# Designing a minibinder for a Schaalia protein tyrosine phosphatase

Target phosphatase: MTFRILMVCTGNICRSTMAHQVLQQALTDLRRDGENLDVVVDSAGVSNEEQGNPIDRRAARVLRDAGYTVHPHSARQIRPHEVGDWDLILAMTGHHRSNLVRLADMAGVERLENGEVGDRSTVDIRMFRSFDPHSSAGDMDVPDPWYGGHEDFLDTLDVVERATPQIIDHIRQALNR

Starting binder: QYTPEQDAALKARYPKLSPEQRLRLGMYQIWLEEANRGGPEEERREIAQKLEIFKANLRAKGLIP

Modelled complex:
Amino acid sequence: MTFRILMVCTGNICRSTMAHQVLQQALTDLRRDGENLDVVVDSAGVSNEEQGNPIDRRAARVLRDAGYTVHPHSARQIRPHEVGDWDLILAMTGHHRSNLVRLADMAGVERLENGEVGDRSTVDIRMFRSFDPHSSAGDMDVPDPWYGGHEDFLDTLDVVERATPQIIDHIRQALNR
Amino acid sequence: QYTPEQDAALKARYPKLSPEQRLRLGMYQIWLEEANRGGPEEERREIAQKLEIFKANLRAKGLIP
């Protein structure tokens, strides 16, 4: 059974794209060490304003400086009927999560509630930072680095790197069922 | 730096844009102007291409001509 995970932000050129690239590298590294997780990772935005654009050059810079291979990317908007194709969707902010919940409701897609385990065509829509050990109830958003500078992209990478081991553990548990 | 005067001009020219859409459009224009004054040709080309794609997406939504 393939586990399908989607990272979602607004424009799909910064936060969701960075999270996608980091998780994909971690999965590649695990495969090299003999652990083959059957996982599909992708990313999308809730808007189409950046559709067709590559990863933000500042995001690519911090990824490359940290040793990641930056793969080609073309920004895209999530489609309403696509929501049900994913096992887990990770929203960068509460606004993104609310948007995704509305899309799932409009499409008639059943959702998991507060960490419940689904057994059918259900999707788990969570905050990305629910996997960040440093998060708290009032601090679950990944701020948009687009309006900022280099330090804002480093902060985003730090959040993504903190969350990634926990996401991998979640995937392991899901695949072991 | 994006100014209130630049925002007012964009609002007058593109009245259907939201404040955030005007800000992003204005920031791309400023970055392109800065790149045109000096810097790597690759960076200028990339910013120009992203701006044109961003505008094309707004146009497809009927938000600009």

Every structure, gain, loss and neutral effect described here is computed rather than measured.

## Contacts with the target's loops

Problem: The starting binder is the first template. How does it fare with Tyr28His and Asn57His?

Solution: The pair is predicted to be harmful. In the template, Tyr28 on helix 2 hydrogen-bonds to target Glu50 and rests against target Trp146. Asn57 on helix 3 hydrogen-bonds to the target backbone at Asn48, Glu49 and Gln51. The mutant cannot be placed reliably, and either replacement could be responsible.

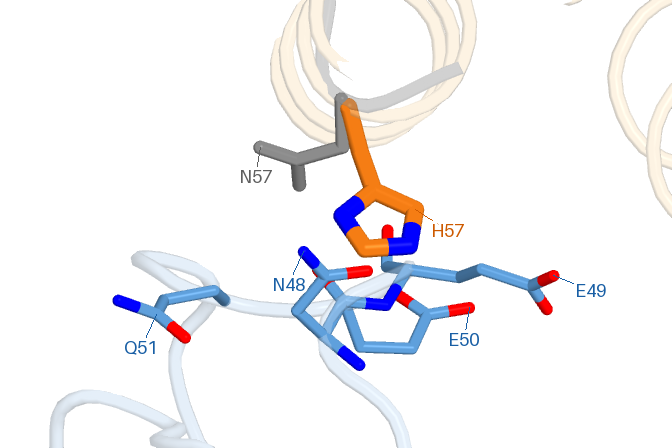
Asn57His overlaid on the template pose, with the old side chain gray, the new one orange and target Asn48 through Gln51 blue. Dashes in these pictures mark polar contacts in a single prediction; only those that persist from model to model count as bonds in the text.

Problem: What does Tyr28Trp do alone?

Solution: Binding becomes less likely, by the model. No dependable pose emerges, but tryptophan's extra bulk and missing hydroxyl may suit target Glu50 poorly.

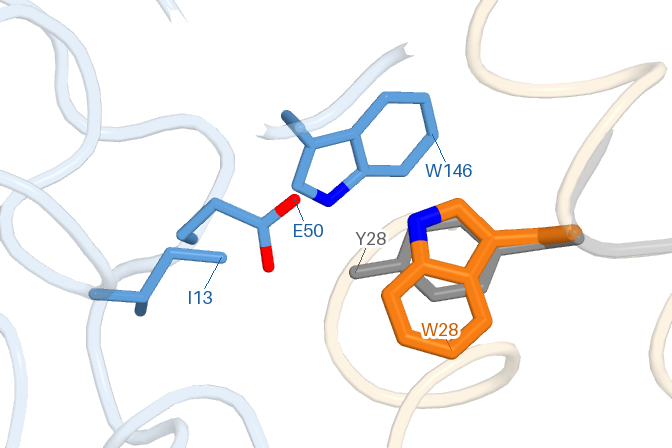
Tyr28Trp overlaid on the template pose, near target Glu50 and Trp146.

Problem: What about Lys61Leu on helix 3?

Solution: It is predicted to be harmful. Leucine cannot keep lysine's salt bridge to target Glu49 and offers no polar substitute, which may explain the mutant's uncertain placement.

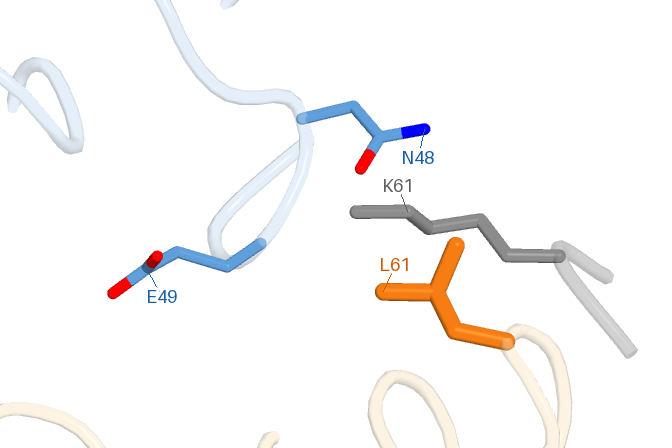
Lys61Leu beside target Asn48 and Glu49.

Problem: How does Glu20His on helix 2 compare?

Solution: The model rates it less likely to bind. Binder Glu20 hydrogen-bonds to target Tyr147. Histidine changes both shape and charge, though without a trustworthy pose the cause stays open.

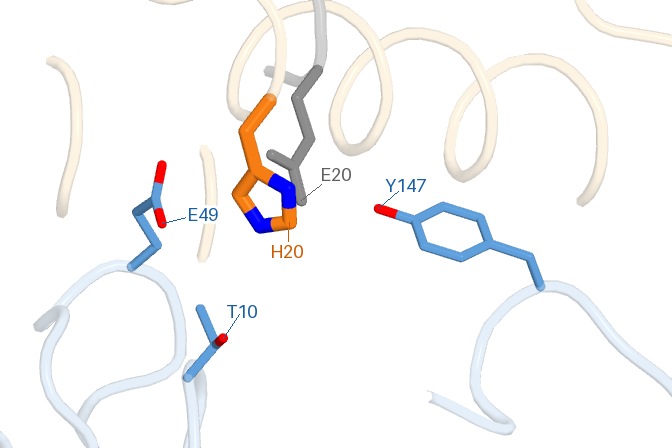
Glu20His with target Thr10, Glu49 and Tyr147.

Problem: What follows from Gln21His on helix 2 plus Asn57Asp?

Solution: Harm is predicted. Both original residues hydrogen-bond to target Glu49. The new geometry is unresolved, but aspartate lacks asparagine's donor group and may be repelled by this acidic loop.

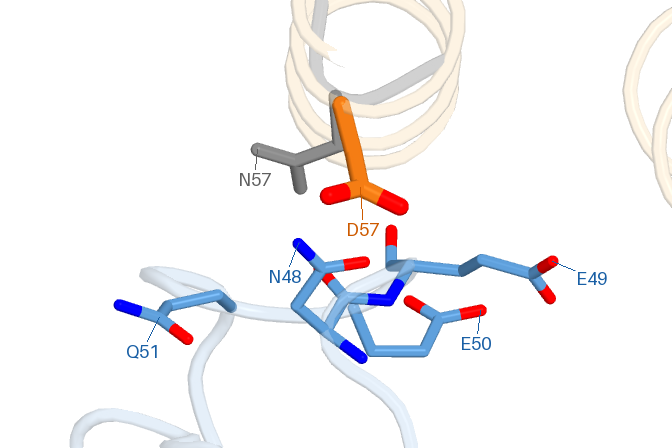
Asn57Asp overlaid on the template pose, along target Asn48 through Gln51.

Problem: How does helix 3 respond to Glu46Asp with Asn57Ser?

Solution: The combination is predicted to be harmful, and its pose is unreliable. Binder Glu46 only grazes target Arg57, whereas Asn57 grips the target backbone. Serine may be too short for that job, although neither replacement is tested alone.

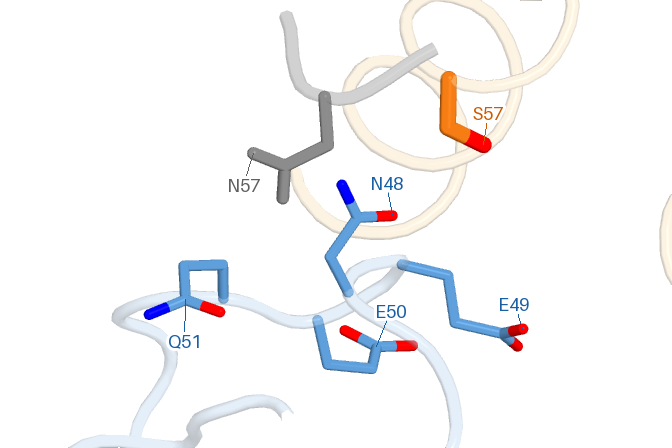
Asn57Ser beside target Asn48 through Gln51.

## Around target Asn53 and Glu49

Problem: What does Gln49Glu on helix 3 change?

Solution: It is predicted to be harmless but brings no gain, so the template stays. Either side chain merely brushes target Asn53, probably leaving the added charge little to act on.

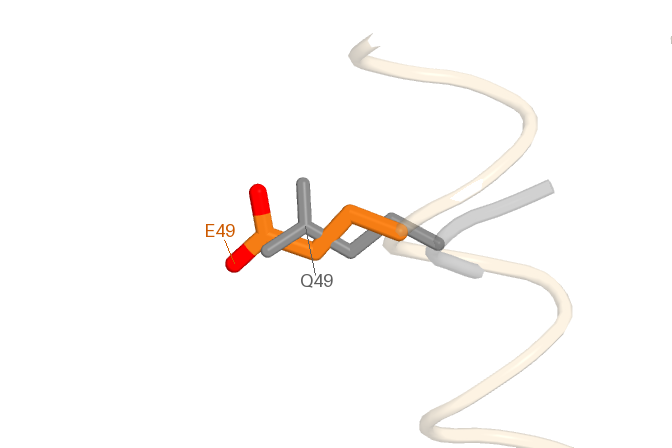
Gln49Glu, with no target residue close enough to draw.

Problem: What happens with Tyr28Lys and Ile53Tyr?

Solution: Binding is less likely, by the model, and no clear pose results. Lysine removes the ring lying against target Glu50 and Trp146, while tyrosine enlarges a helix 3 contact with target Asn53. Lost packing and crowding are both plausible.

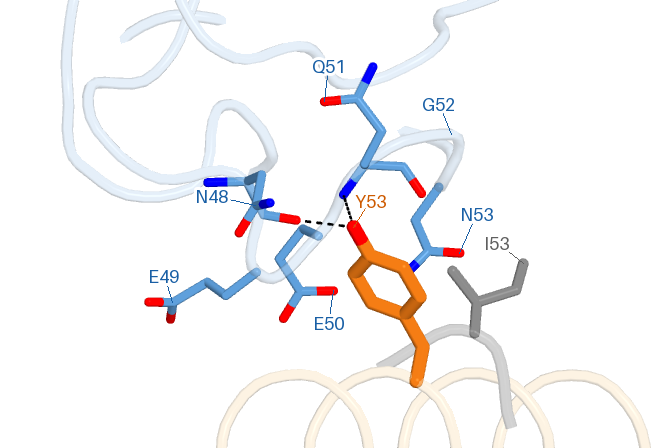
Ile53Tyr alongside target Asn48 through Asn53.

Problem: How do Gln21Met and Phe54Lys fare together?

Solution: They are predicted to be harmful. Methionine cannot reproduce glutamine's hydrogen bond to target Glu49, and lysine replaces a helix 3 ring covering target Glu49 and Glu50. The new contacts are uncertain, but complementary charge apparently does not compensate.

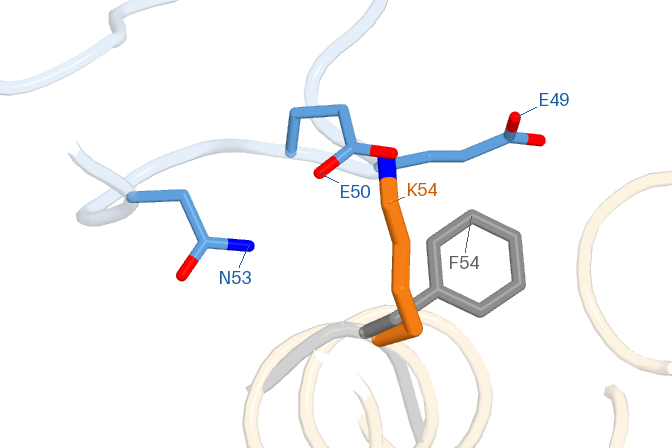
Phe54Lys overlaid on the template pose, near target Glu49, Glu50 and Asn53.

Problem: What is the effect of Lys50His with Lys61Gln?

Solution: The pair is predicted to be very helpful and becomes the template. On helix 3, His50 keeps lysine's packing against target Asn53 and Pro54 and adds backbone-mediated hydrogen bonds with both. Gln61 trades the salt bridge to target Glu49 for a hydrogen bond to target Asn48.

Elsewhere, binder Arg24 gains a hydrogen bond to target Tyr147, binder Met27 settles against that same tyrosine, and binder Gln49 meets target Pro54. Binder Phe54 leaves target Glu50. The added bonds may seat the binder better along the loop, but the credit cannot be divided between the replacements.

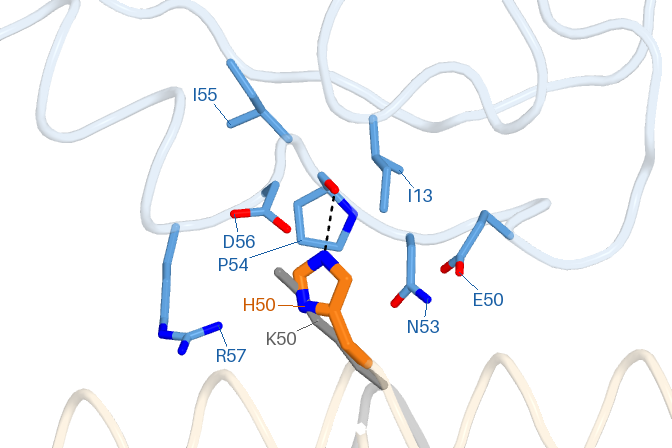
Lys50His with target residues including Asn53, Pro54 and Arg57.

## The helix 2 face and its helix 3 neighbours

Problem: What does Gln21His do alone on this template?

Solution: It makes binding more likely, by the model, and is carried forward. Glutamine's hydrogen bond and packing with target Glu49 dwindle to a glancing touch, and binder Glu20, Arg24 and Met27 each lose a contact with target Tyr147. These losses do not explain the gain. The result does suggest that Asn57Asp caused the earlier pair's trouble, although the template has since changed.

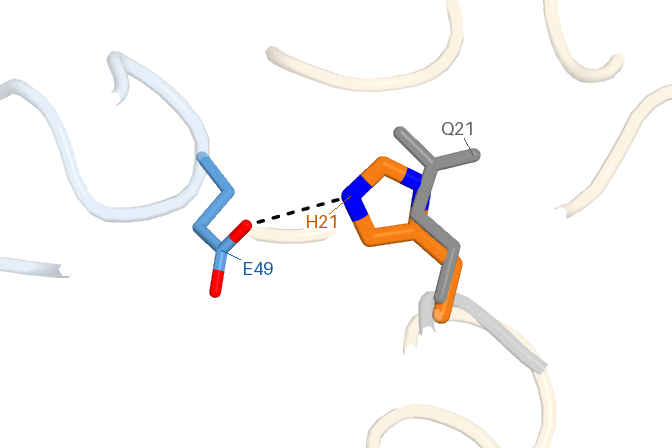
Gln21His beside target Glu49.

Problem: How do Leu23Ala on helix 2 and Glu46Gln compare with the template?

Solution: Together they are predicted to be helpful, and both are kept. Ala23 still touches target Tyr147, and Gln46 still lies against target Arg57. Binder Met27 regains its packing with target Tyr147, while binder Arg24 loses a hydrogen bond to it. The smaller alanine might let the helix settle differently, but its contribution is not isolated.

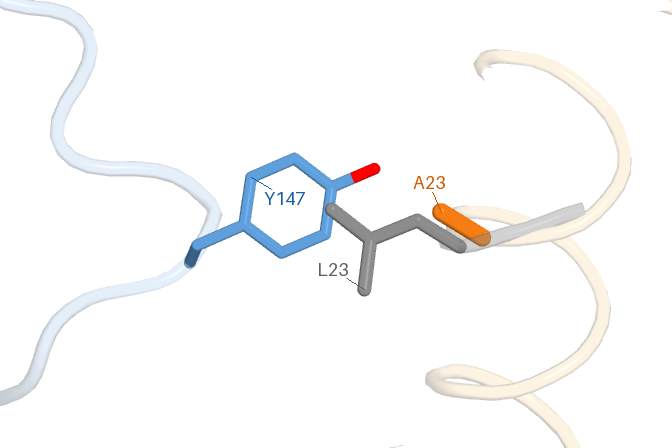
Leu23Ala next to target Tyr147.

Problem: What comes of Arg24Lys with Ile47Glu on helix 3?

Solution: The mutant is far less likely to bind, by the model. Lys24 retains arginine's salt bridge to target Glu50 and adds one to target Glu49, while Glu47 turns packing against target Arg57 into another. However, backbone-mediated hydrogen bonds from binder position 24 to target Tyr147 and from binder His50 to target Pro54 disappear. Precise fit may matter more here than extra charge pairs.

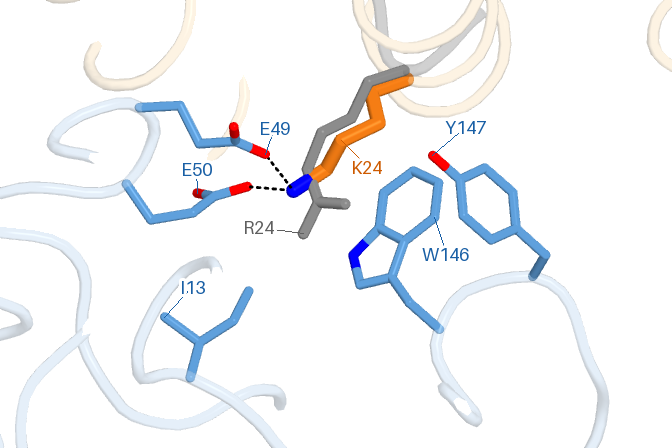
Arg24Lys among target Glu49, Glu50, Trp146 and Tyr147.

Problem: What does Phe54Thr do?

Solution: It is predicted to be very harmful. Threonine hydrogen-bonds to target Asn53 instead of covering target Glu49. Despite new contacts elsewhere, binder His50 loses its bond to target Asn53, and binder Ala23 and Met27 part from target Tyr147. The large ring probably helps position both helices, consistent with the Phe54Lys mutant.

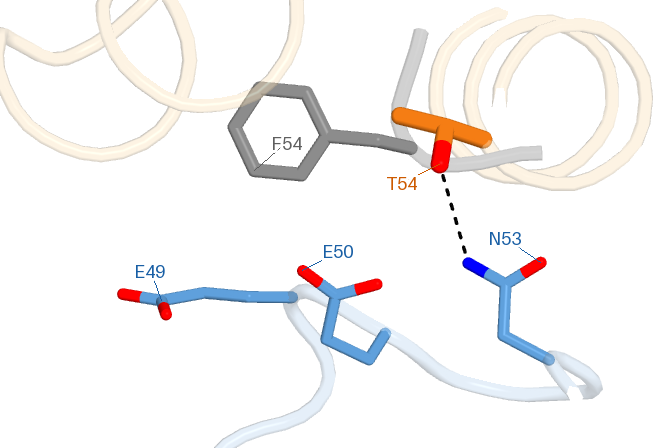
Phe54Thr with target Glu49, Glu50 and Asn53.

Problem: What about Arg24Phe combined with Asn57Lys?

Solution: The model finds binding much less likely and gives no reliable pose. Phenylalanine cannot form arginine's salt bridge to target Glu50, and lysine probably cannot copy asparagine's bonds to the target backbone. Either loss could matter.

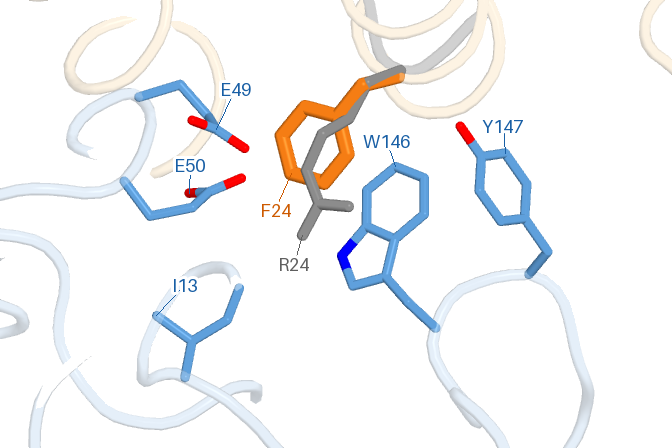
Arg24Phe overlaid on the template pose, near target Glu50, Trp146 and Tyr147.

## Around target Arg57 and Arg58

Problem: How does Glu43Asp on helix 3 fare?

Solution: The predicted effect is neutral, and the template is unchanged. The shorter aspartate still touches target Arg57 but gives up the salt bridge, suggesting that this bridge contributes little.

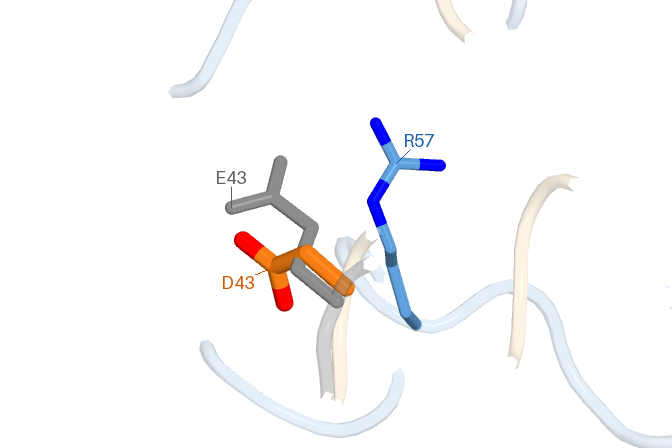
Glu43Asp beside target Arg57.

Problem: What results from Trp31Val on helix 2 with Ile47Lys?

Solution: Severe harm is predicted, and the mutant has no settled pose. Valine is probably too small to span target Arg58 and Trp146 as tryptophan does. Lysine may also repel target Arg57, where isoleucine offers a nonpolar surface.

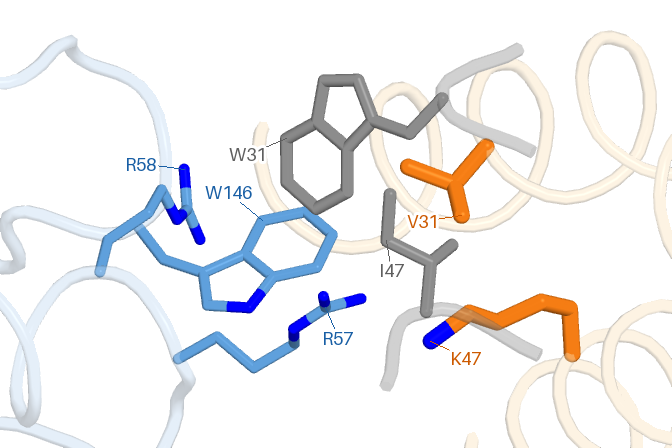
Trp31Val and Ile47Lys with target Arg57, Arg58 and Trp146.

Problem: What if Glu43Asp is paired with Gln46Leu?

Solution: The pair is predicted to be harmless, with no advantage, and is not kept. The salt bridge again disappears, but both new side chains rest against target Arg57, where simple contact seems sufficient.

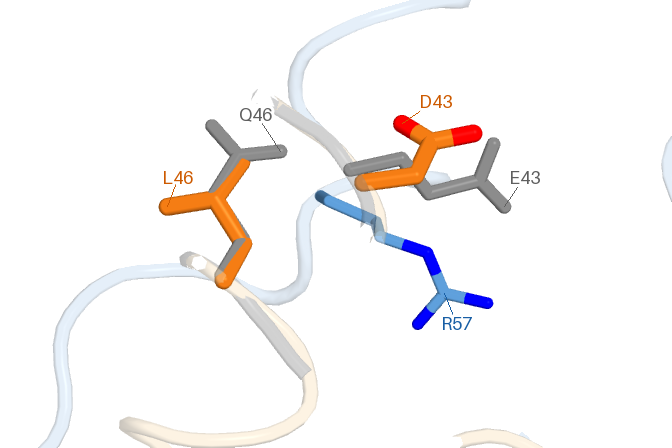
Glu43Asp and Gln46Leu beside target Arg57.

## What the target wants from a binder

The best design carries Gln21His, Leu23Ala, Glu46Gln, Lys50His and Lys61Gln. By the model, it is far more likely to bind than the starting binder, and its interface is confidently placed.

Final binder: QYTPEQDAALKARYPKLSPEHRARLGMYQIWLEEANRGGPEEERRQIAQHLEIFKANLRAQGLIP

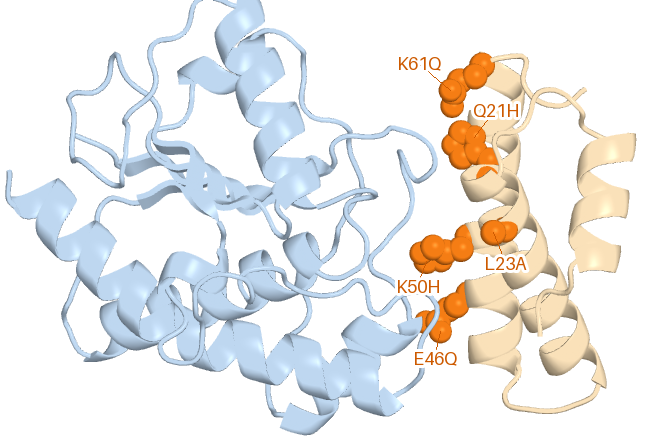
The final complex, with the target pale blue, the binder pale orange and the replaced side chains as orange spheres.

On binder helix 2, the predictions favor arginine at 24 and tyrosine at 28 to engage target Glu50, with binder Met27 and Trp31 joining them around target Trp146. Histidine suits position 21, and alanine suffices at 23.

On helix 3, they favor phenylalanine at 54 against target Glu49 and isoleucine at 47 against target Arg57. Binder His50, Asn57 and Gln61 supply hydrogen bonds along the target loop from Asn48 to Pro54. Binder positions 43, 46 and 49 tolerate some variation.

Several of these preferences rest on paired replacements. Overall, the predictions argue against replacing the binder's aromatic rings at 28, 31 and 54, disturbing its Asn57 amide, or trading packing and backbone hydrogen bonds for extra salt bridges.